Client: The target is a hydrophobin from Terfezia boudieri ATCC MYA-4762.

Target sequence: MQLLTLAALTLSLFTTLTIADLTHQPTCHTTVYTCKGNIKCCTMPLQTGGTADVAAYCSPLNMTEQGCGVLNPICCRYDAEEALTPRGFTYLGCSNPGITHL

Starting antibody Fv: VH: QVQLQHSGGGLEQPGGSLRISCAASGFGLTNLKISWVRQAPGKGLQWVSTIYIYNGITHYADSVRGRFTVSRDTSKNMVYLQMNSLRVEDTALYYCVKKRPGFDFWGQGTLVTVSS VL: DIQMTQSPATLSVSPGETVTLSCRASQSIGRYLAWYRHKAGQAPMILVSGADDLASGAPARFSGSGYGTEFTLTITSLQSEDFAVYYCLQFKTYPYTFGQGTKVEVK

Modelled complex:
């Protein structure tokens, strides 16, 4: 959320959260991701249940320091298999990244 | 289950042409790219080319660019390597390779010999 | 193009020994490196991908390490099938390039 929005990075401390979270004073968070691979920004959460886990409908670009915004950050192995579909890139050989909030 | 079966190969003269092929089975989305790798007698492995099956994008080693063409026929699950303007140094055992995350499938190889 | 240089060229060792093979890239390839074992008469077998990820079906006695330009493959307790030629491959940038190989032979 935080640093996943470019325009809000000059920040006055506010992020958009759930309705329940609207009653809390926003704080700036630094989210650190860990990934033995490349983090892709995908419209779907990690898809599991096959022979390998899939990152579906992703940007071909790796996540930058601005993060994924509203998209899902997904860790894909350096040797992940890539397919282009009409809805975006799909990667075979992925996992959820490690997440640390600072 | 992925299987890679080679066909083609044989003897050709310098300047000639030859097409070798690789039949892939057990593919759906998992057959996303195929590479050709070769080994000349007494030499190490050399990557030759890669084709992405879904969109047909190709890449070539400098030594073969402009002479070799990799292509696919998805209706037959075939990948082809068309070798033109053959040189003696193209003599090698040619493998087709399917890379997967954390594993590779290799064909058995097919021999191409270029000599006068 | 990225040149991959392996050392040593040949290594003479006895079964059961631990050996370390080296691979150097002419420019940074991050972790986009794989290791292969190639026995005569067989197709190459991938041992390690992503510099340090053991391949599916590869024996646990193999381990890889490295980042950037310098990489190693370690084989603990060498077995008879490990007397072969070993290759590193960079797959960061086309054209993909192999090292020239390290031959591991019985002493």
């Amino acid at each position: 959320m935080q640093l996943l929005t470019l325009a809000a990075l000059t920040l006055s401390l506010f992020t958009t959260l759930t309705i329940a979270d609207l009653t809390h004073q926003p704080t700036c968070h630094t989210t650190v991701y860990t990934c033995k691979g490349n983090i892709k920004c995908c419209t779907m959460p990690l898809q599991t249940g096959g022979t390998a886990d899939v990152a579906a409908y992703c940007s071909p670009l790796n996540m930058t320091e601005q993060g994924c915004g509203v998209l899902n950050p997904i860790c894909c192995r350096y040797d992940a298999e890539e397919a282009l579909t009409p809805r975006g890139f799909t990667y075979l050989g992925c996992s959820n990244p490690g997440i640390t909030h600072l | 289950q992925v299987q890679l079966q080679h066909s083609g190969g044989g003897l050709e003269q310098p300047g000639g042409s030859l097409r070798i092929s690789c039949a892939a089975s057990g593919f759906g989305l998992t057959n996303l790219k195929i590479s050709w790798v070769r080994q000349a007698p007494g030499k190490g492995l050399q990557w030759v080319s890669t084709i992405y099956i879904y969109n047909g994008i190709t890449h070539y080693a400098d030594s073969v660019r402009g002479r070799f063409t990799v292509s696919r026929d998805t209706s037959k699950n075939m990948v082809y390597l068309q070798m033109n303007s053959l040189r003696v140094e193209d003599t090698a055992l040619y493998y087709c390779v399917k890379k997967r995350p954390g594993f590779d499938f290799w064909g058995q190889g097919t021999l191409v010999t270029v000599s006068s | 193009d990225i040149q991959m240089t392996q050392s040593p060229a040949t290594l003479s060792v006895s079964p059961g020994e631990t050996v370390t093979l080296s691979c150097r890239a002419s420019q940074s390839i991050g972790r986009y490196l794989a290791w292969y074992r190639h026995k005569a008469g067989q197709a190459p077998m991938i041992l390690v991908s992503g510099a340090d990820d053991l391949a599916s079906g590869a024996p646990a006695r193999f381990s890889g390490s490295g980042y950037g330009t310098e990489f190693t493959l370690t084989i603990t307790s060498l077995q008879s099938e490990d007397f072969a030629v070993y290759y590193c491959l960079q797959f960061k940038t086309y054209p993909y390039t192999f090292g020239q190989g390290t031959k591991v032979e019985v002493k």

Consultant: All structures and binding effects here are computed, not measured.

Client: Numbering each chain sequentially, the first round is heavy T30→Q + light F91→L. Heavy T30 has no stable contact, while light F91 in CDR-L3 rests against target Y78 and D79. Does this impair binding?

Consultant: Yes, predicted binding is severely impaired, and no reliable complex emerges. Leucine may cover Y78 less well than an aromatic ring, though either substitution could be responsible.

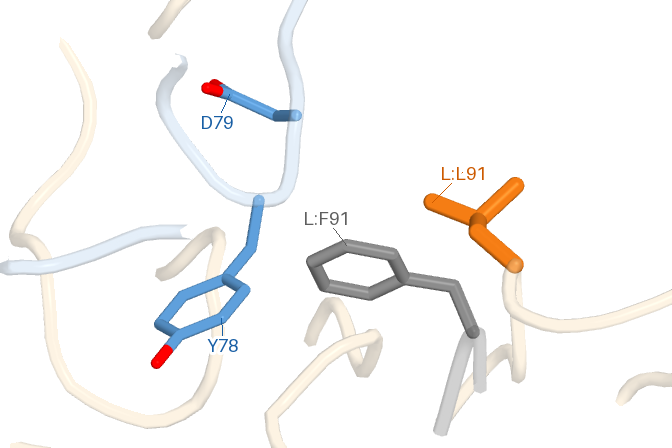
Light F91→L is shown near target Y78 and D79, with the old side chain gray, the new one orange and target residues blue. Here and below, any dashes link polar atoms that lie close in one sampled model; some don't hold up in repeat predictions, and the text doesn't count them.

Client: Take heavy K98→G + G102→Y in CDR-H3. K98 forms a salt bridge with target E81, and the G102 backbone hydrogen-bonds to target D79. Better, worse or a tie?

Consultant: Far worse, by prediction, with no dependable pose. Glycine cannot keep the salt bridge, and tyrosine may crowd the close backbone approach.

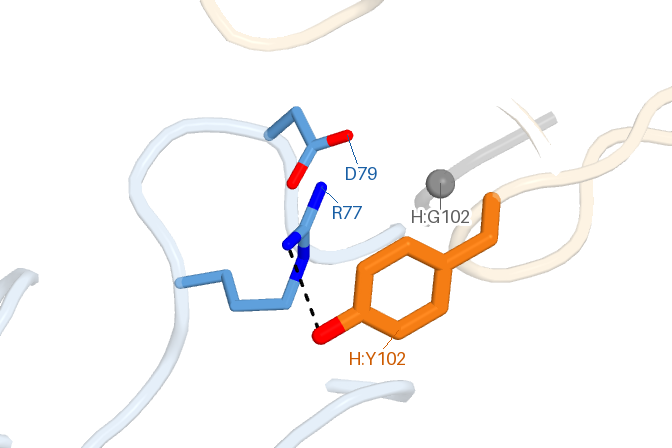
Heavy G102→Y is shown with target R77 and D79.

Client: Heavy N31 and L32 in CDR-H1 only graze target E81. How does heavy N31→F + L32→G rank against the parent sequence?

Consultant: Above it in the predictions, so both are carried forward. Heavy F31 lies across target E81, E82, A83, T90 and L92, and G32 makes a backbone-to-backbone hydrogen bond with E82, although heavy P101 loses target A80. The ring probably buries more strand surface, while glycine may let the loop approach.

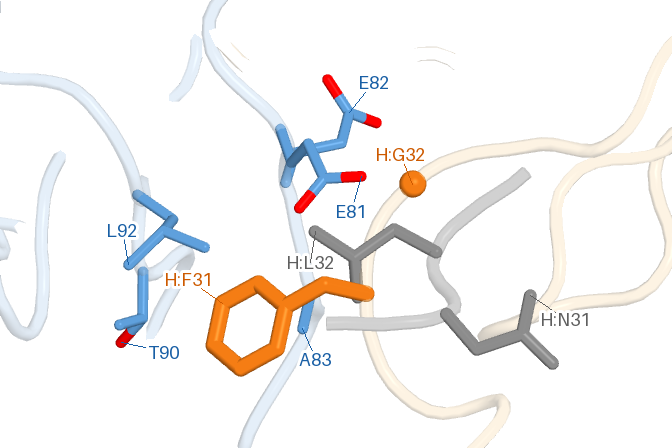
Heavy N31→F + L32→G is shown with target E81, E82, A83, T90 and L92, the old binder laid onto the new pose.

Client: Is heavy Y54→R + light Y32→L neutral? Heavy Y54 in CDR-H2 hydrogen-bonds to target E82 and also touches A83, L84 and F89. Light Y32 in CDR-L1 hydrogen-bonds to target N38 and leans on Y78.

Consultant: No, it is predicted to be very detrimental, leaving no credible pose. Arginine may suit that largely nonpolar patch poorly, but both rings go at once, so the cause is uncertain.

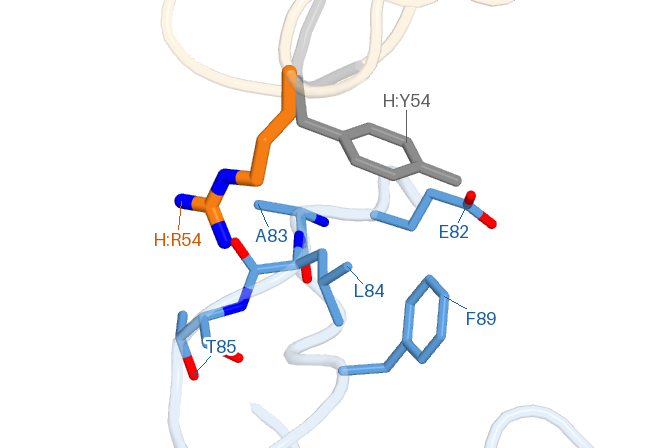
Heavy Y54→R is shown with target E82, A83, L84, T85 and F89, the variant laid onto the earlier pose.

Client: Does heavy K98→R + light G50→A weaken binding? Heavy K98 pairs with target E81, and light G50 in CDR-L2 just brushes target Y78.

Consultant: Yes, the modelled binding is weaker. Arginine keeps the salt bridge, light A50 meets Y78 and heavy Y54 gains target T85, but light F91 loses Y78. The added bulk may nudge that ring away.

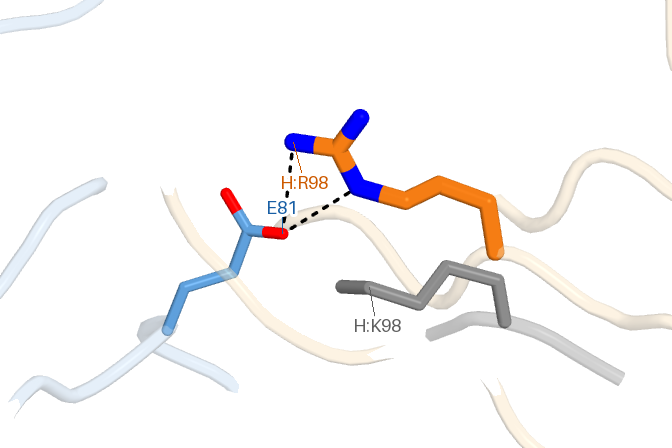
Heavy K98→R is shown with target E81.

Client: How would you tag light Y32→I + S49→Q? Y32 contacts target N38 and Y78, and the framework residue S49 hydrogen-bonds to target D79.

Consultant: Much worse in the prediction, with no trustworthy complex. Glutamine may be too long for serine's hydrogen bond, though isoleucine could also contribute.

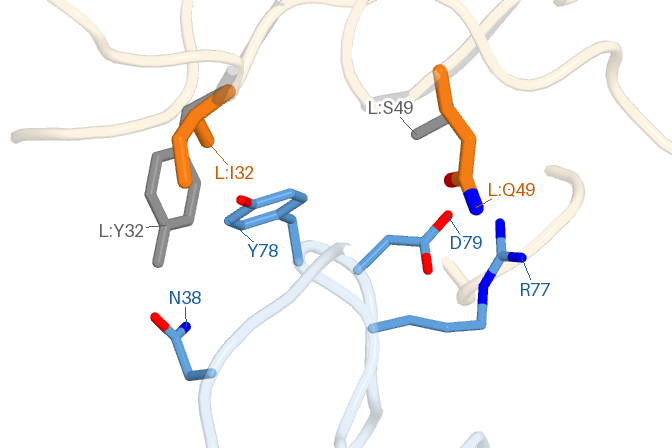
Light Y32→I + S49→Q is shown with target N38, R77, Y78 and D79, the variant laid onto the earlier pose.

Client: Where does heavy F31→W + Y52→H rank? F31 covers the target patch from E81 to A83 plus T90 and L92, while Y52 in CDR-H2 skims target E82.

Consultant: About level in predicted binding, so the parent sequence stays. Heavy W31 keeps those contacts and adds target Y91, while H52 has no lasting contact. A larger ring seems to fit, though a gain and a loss could be cancelling.

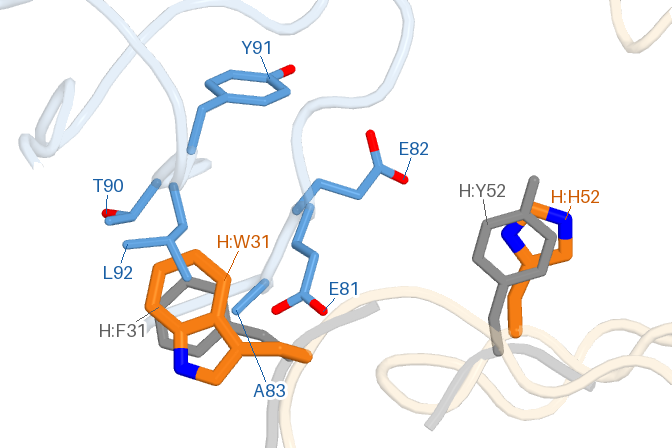
Heavy F31→W + Y52→H is shown with target E81, E82, A83, T90, Y91 and L92.

Client: Is heavy K98→N + K99→H a neutral change? K98 bridges to target E81, and K99 only fringes target D79 and E81.

Consultant: No, the computed effect is strongly detrimental, and no pose is convincing. Removing positive charge beside these acidic residues is a plausible cause.

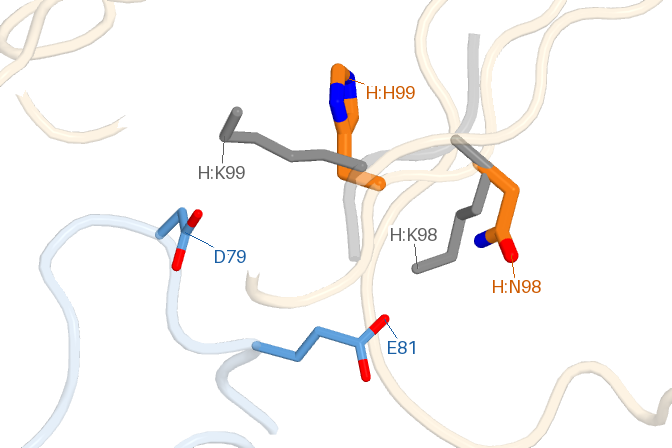
Heavy K98→N + K99→H is shown with target D79 and E81.

Client: Does heavy Y54→I + R100→D impair binding? Y54 sits against target E82, A83, L84 and F89, and R100 in CDR-H3 forms a salt bridge with target E81.

Consultant: Yes, drastically, according to a prediction that finds no reliable pose. Aspartate would put negative charge near E81, and isoleucine cannot make tyrosine's hydrogen bond to E82.

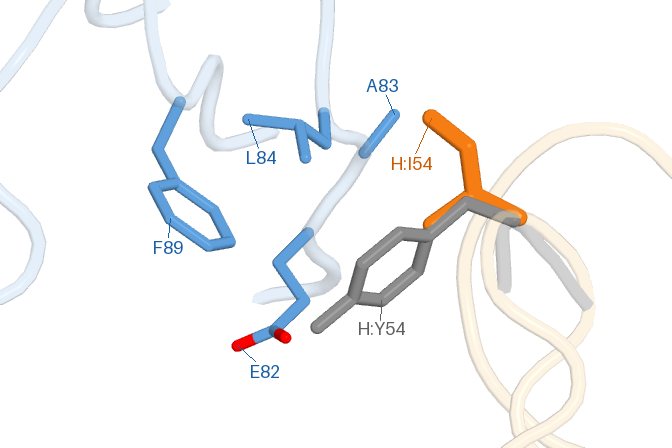
Heavy Y54→I is shown with target E82, A83, L84 and F89, the variant laid onto the earlier pose.

Client: Better, worse or a tie for heavy Y54→F + light Y32→W? Their tyrosines hydrogen-bond to target E82 and N38, respectively.

Consultant: Predicted far worse, without a dependable complex. Both positions stay aromatic, so the lost hydroxyls or tryptophan's bulk may matter in this pose.

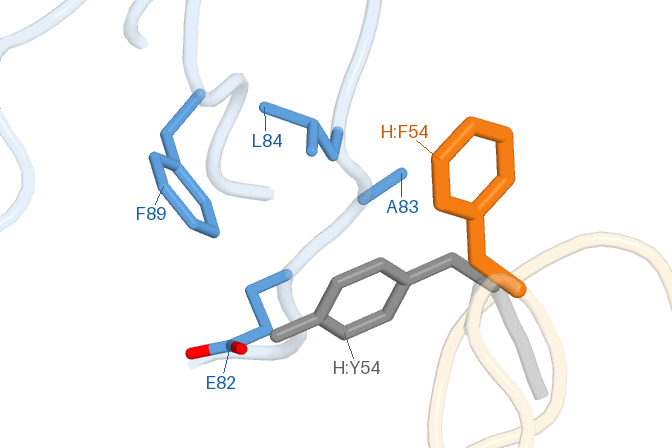
Heavy Y54→F is shown with target E82, A83, L84 and F89, the variant laid onto the earlier pose.

Client: How does heavy F31→V + light D52→I rank? Heavy F31 spans the patch around target A83 and L92, and light D52 in CDR-L2 forms a salt bridge with target K36.

Consultant: Far below the parent sequence in the modelling, with no clear pose. Valine is probably too small to cover the patch, and isoleucine cannot pair with lysine.

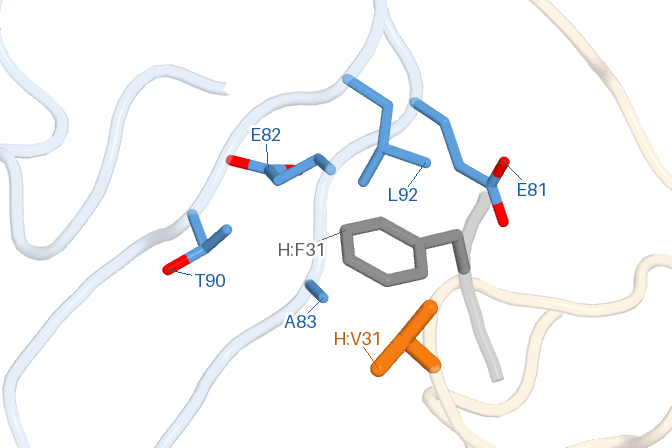
Heavy F31→V is shown with target E81, E82, A83, T90 and L92.

Client: Is heavy N55→T + light Y32→E neutral? Heavy N55 in CDR-H2 has no regular contact, while light Y32 hydrogen-bonds to target N38 and touches Y78.

Consultant: No, it is predicted to be beneficial, and both join the parent sequence. Heavy T55 hydrogen-bonds to the target L84 backbone and touches T85. Light E32 keeps Y78 but gives up N38.

Heavy K33 gains a salt bridge with target E82, and heavy Y52 hydrogen-bonds to E82 and meets A83. Meanwhile, heavy F31 loses target L92, and heavy Y54 leaves A83 and L84. The gain may come from this resettling of the heavy loops, though neither substitution can be credited alone.

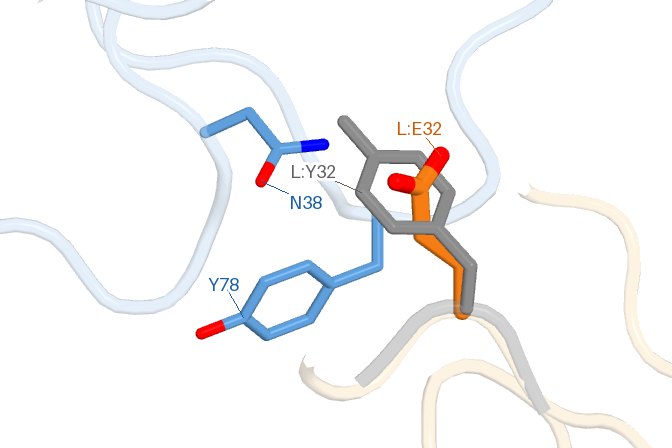
Light Y32→E is shown with target N38 and Y78, the old binder laid onto the new pose.

Client: Does heavy Y54→E + F103→E impair binding? Y54 now rests on target T85 and P86, and F103 in CDR-H3 makes no consistent contact.

Consultant: No, predicted binding improves greatly, so both are kept. Heavy E54 touches T85, and E103 still has no stable contact. Heavy T55 gains P86, and heavy F31 gains target E81 as heavy P101 loses it. These contacts don't explain so large a gain. Position 54 may have become freer to change once its ring left L84.

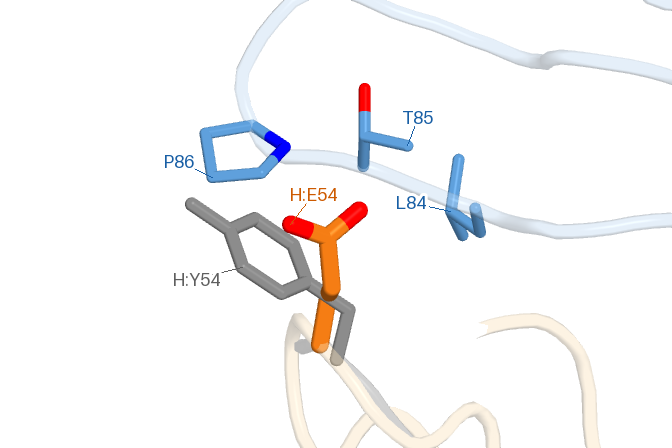
Heavy Y54→E is shown with target L84, T85 and P86.

Client: Tag heavy P101→R + light D53→M. Heavy P101 in CDR-H3 nestles against target R77 and A80, and light D53 in CDR-L2 pairs with target K36.

Consultant: Much worse, as modelled. Heavy R101 makes a backbone hydrogen bond with target E81, and light M53 touches R77. Heavy K99 hydrogen-bonds to the target D79 backbone and light R31 to Y78, but the D53 salt bridge and heavy G102's bond to D79 disappear. Those losses probably outweigh the gains, and proline may have held the loop in shape.

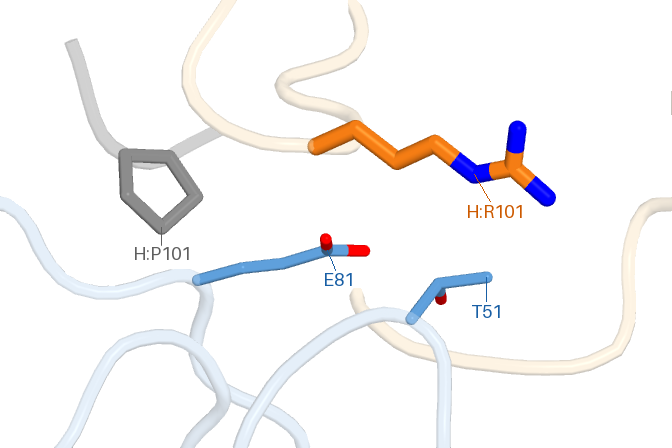
Heavy P101→R is shown with target T51 and E81, the old binder laid onto the new pose.

Client: Where do you rank light E32→L + S49→N? E32 lies against target Y78, and S49 touches and hydrogen-bonds to target D79.

Consultant: Far below the parent sequence in predicted binding. Leucine still touches Y78 and asparagine D79, but the hydrogen bond is gone, and heavy P101 loses target A80. Serine's short reach probably matters, although leucine may share the blame.

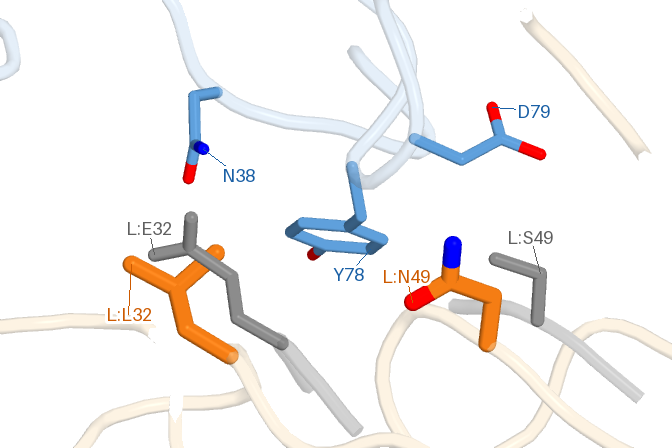
Light E32→L + S49→N is shown with target N38, Y78 and D79.

Client: Is heavy R100→N + light R31→F neutral? Heavy R100 now only grazes target D79 and E81, and light R31 in CDR-L1 lies along target Y78.

Consultant: No, it is predicted to be detrimental. Both replacements keep similar contacts, and heavy P101 regains E81, so contacts don't explain the drop. Losing positive charge near an acidic stretch might.

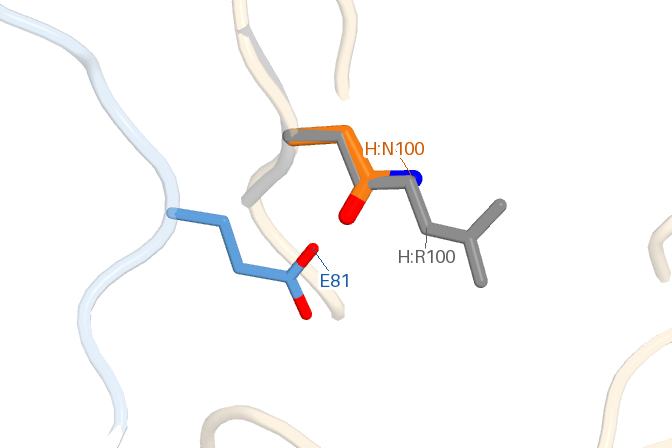
Heavy R100→N is shown with target E81.

Client: Which design is best overall?

Consultant: The one carrying heavy N31→F + L32→G + Y54→E + N55→T + F103→E + light Y32→E. Its predicted binding is far better than the start's, with a confidently modelled interface.

Final sequence: VH: QVQLQHSGGGLEQPGGSLRISCAASGFGLTFGKISWVRQAPGKGLQWVSTIYIETGITHYADSVRGRFTVSRDTSKNMVYLQMNSLRVEDTALYYCVKKRPGEDFWGQGTLVTVSS VL: DIQMTQSPATLSVSPGETVTLSCRASQSIGRELAWYRHKAGQAPMILVSGADDLASGAPARFSGSGYGTEFTLTITSLQSEDFAVYYCLQFKTYPYTFGQGTKVEVK

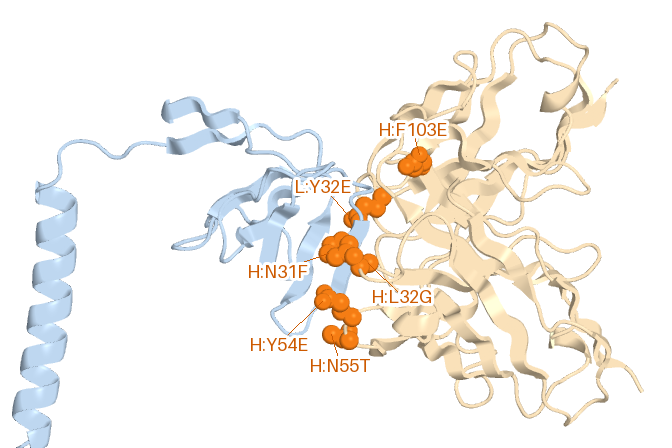
The whole final complex has the target pale blue, the binder pale orange and side chains that differ from the start as orange spheres.

Client: What does this target want from a binder?

Consultant: The predictions favor a grip along target R77 to P86, with complementary charges: heavy K98 for target E81, heavy K33 for E82, and light D52 and D53 for K36. Target D79 takes hydrogen bonds from small residues, light S49 and the heavy G102 backbone. Heavy P101 fits against target R77 and A80, while light R31, E32 and F91 surround target Y78.

They also favor an aromatic at heavy 31 over target A83, T90 and L92, with glycine beside it. Heavy Y52, T55 and I57 cover target L84, with T55 bonding to its backbone. The glutamates at heavy 54 and 103 are favored together, for unclear reasons.

Substitutions came in pairs, so the cautions are inferences: avoid stripping positive charge from CDR-H3, removing the acids facing target K36, enlarging light S49 or heavy G102, replacing heavy K98 or P101, or shrinking heavy F31 or light F91.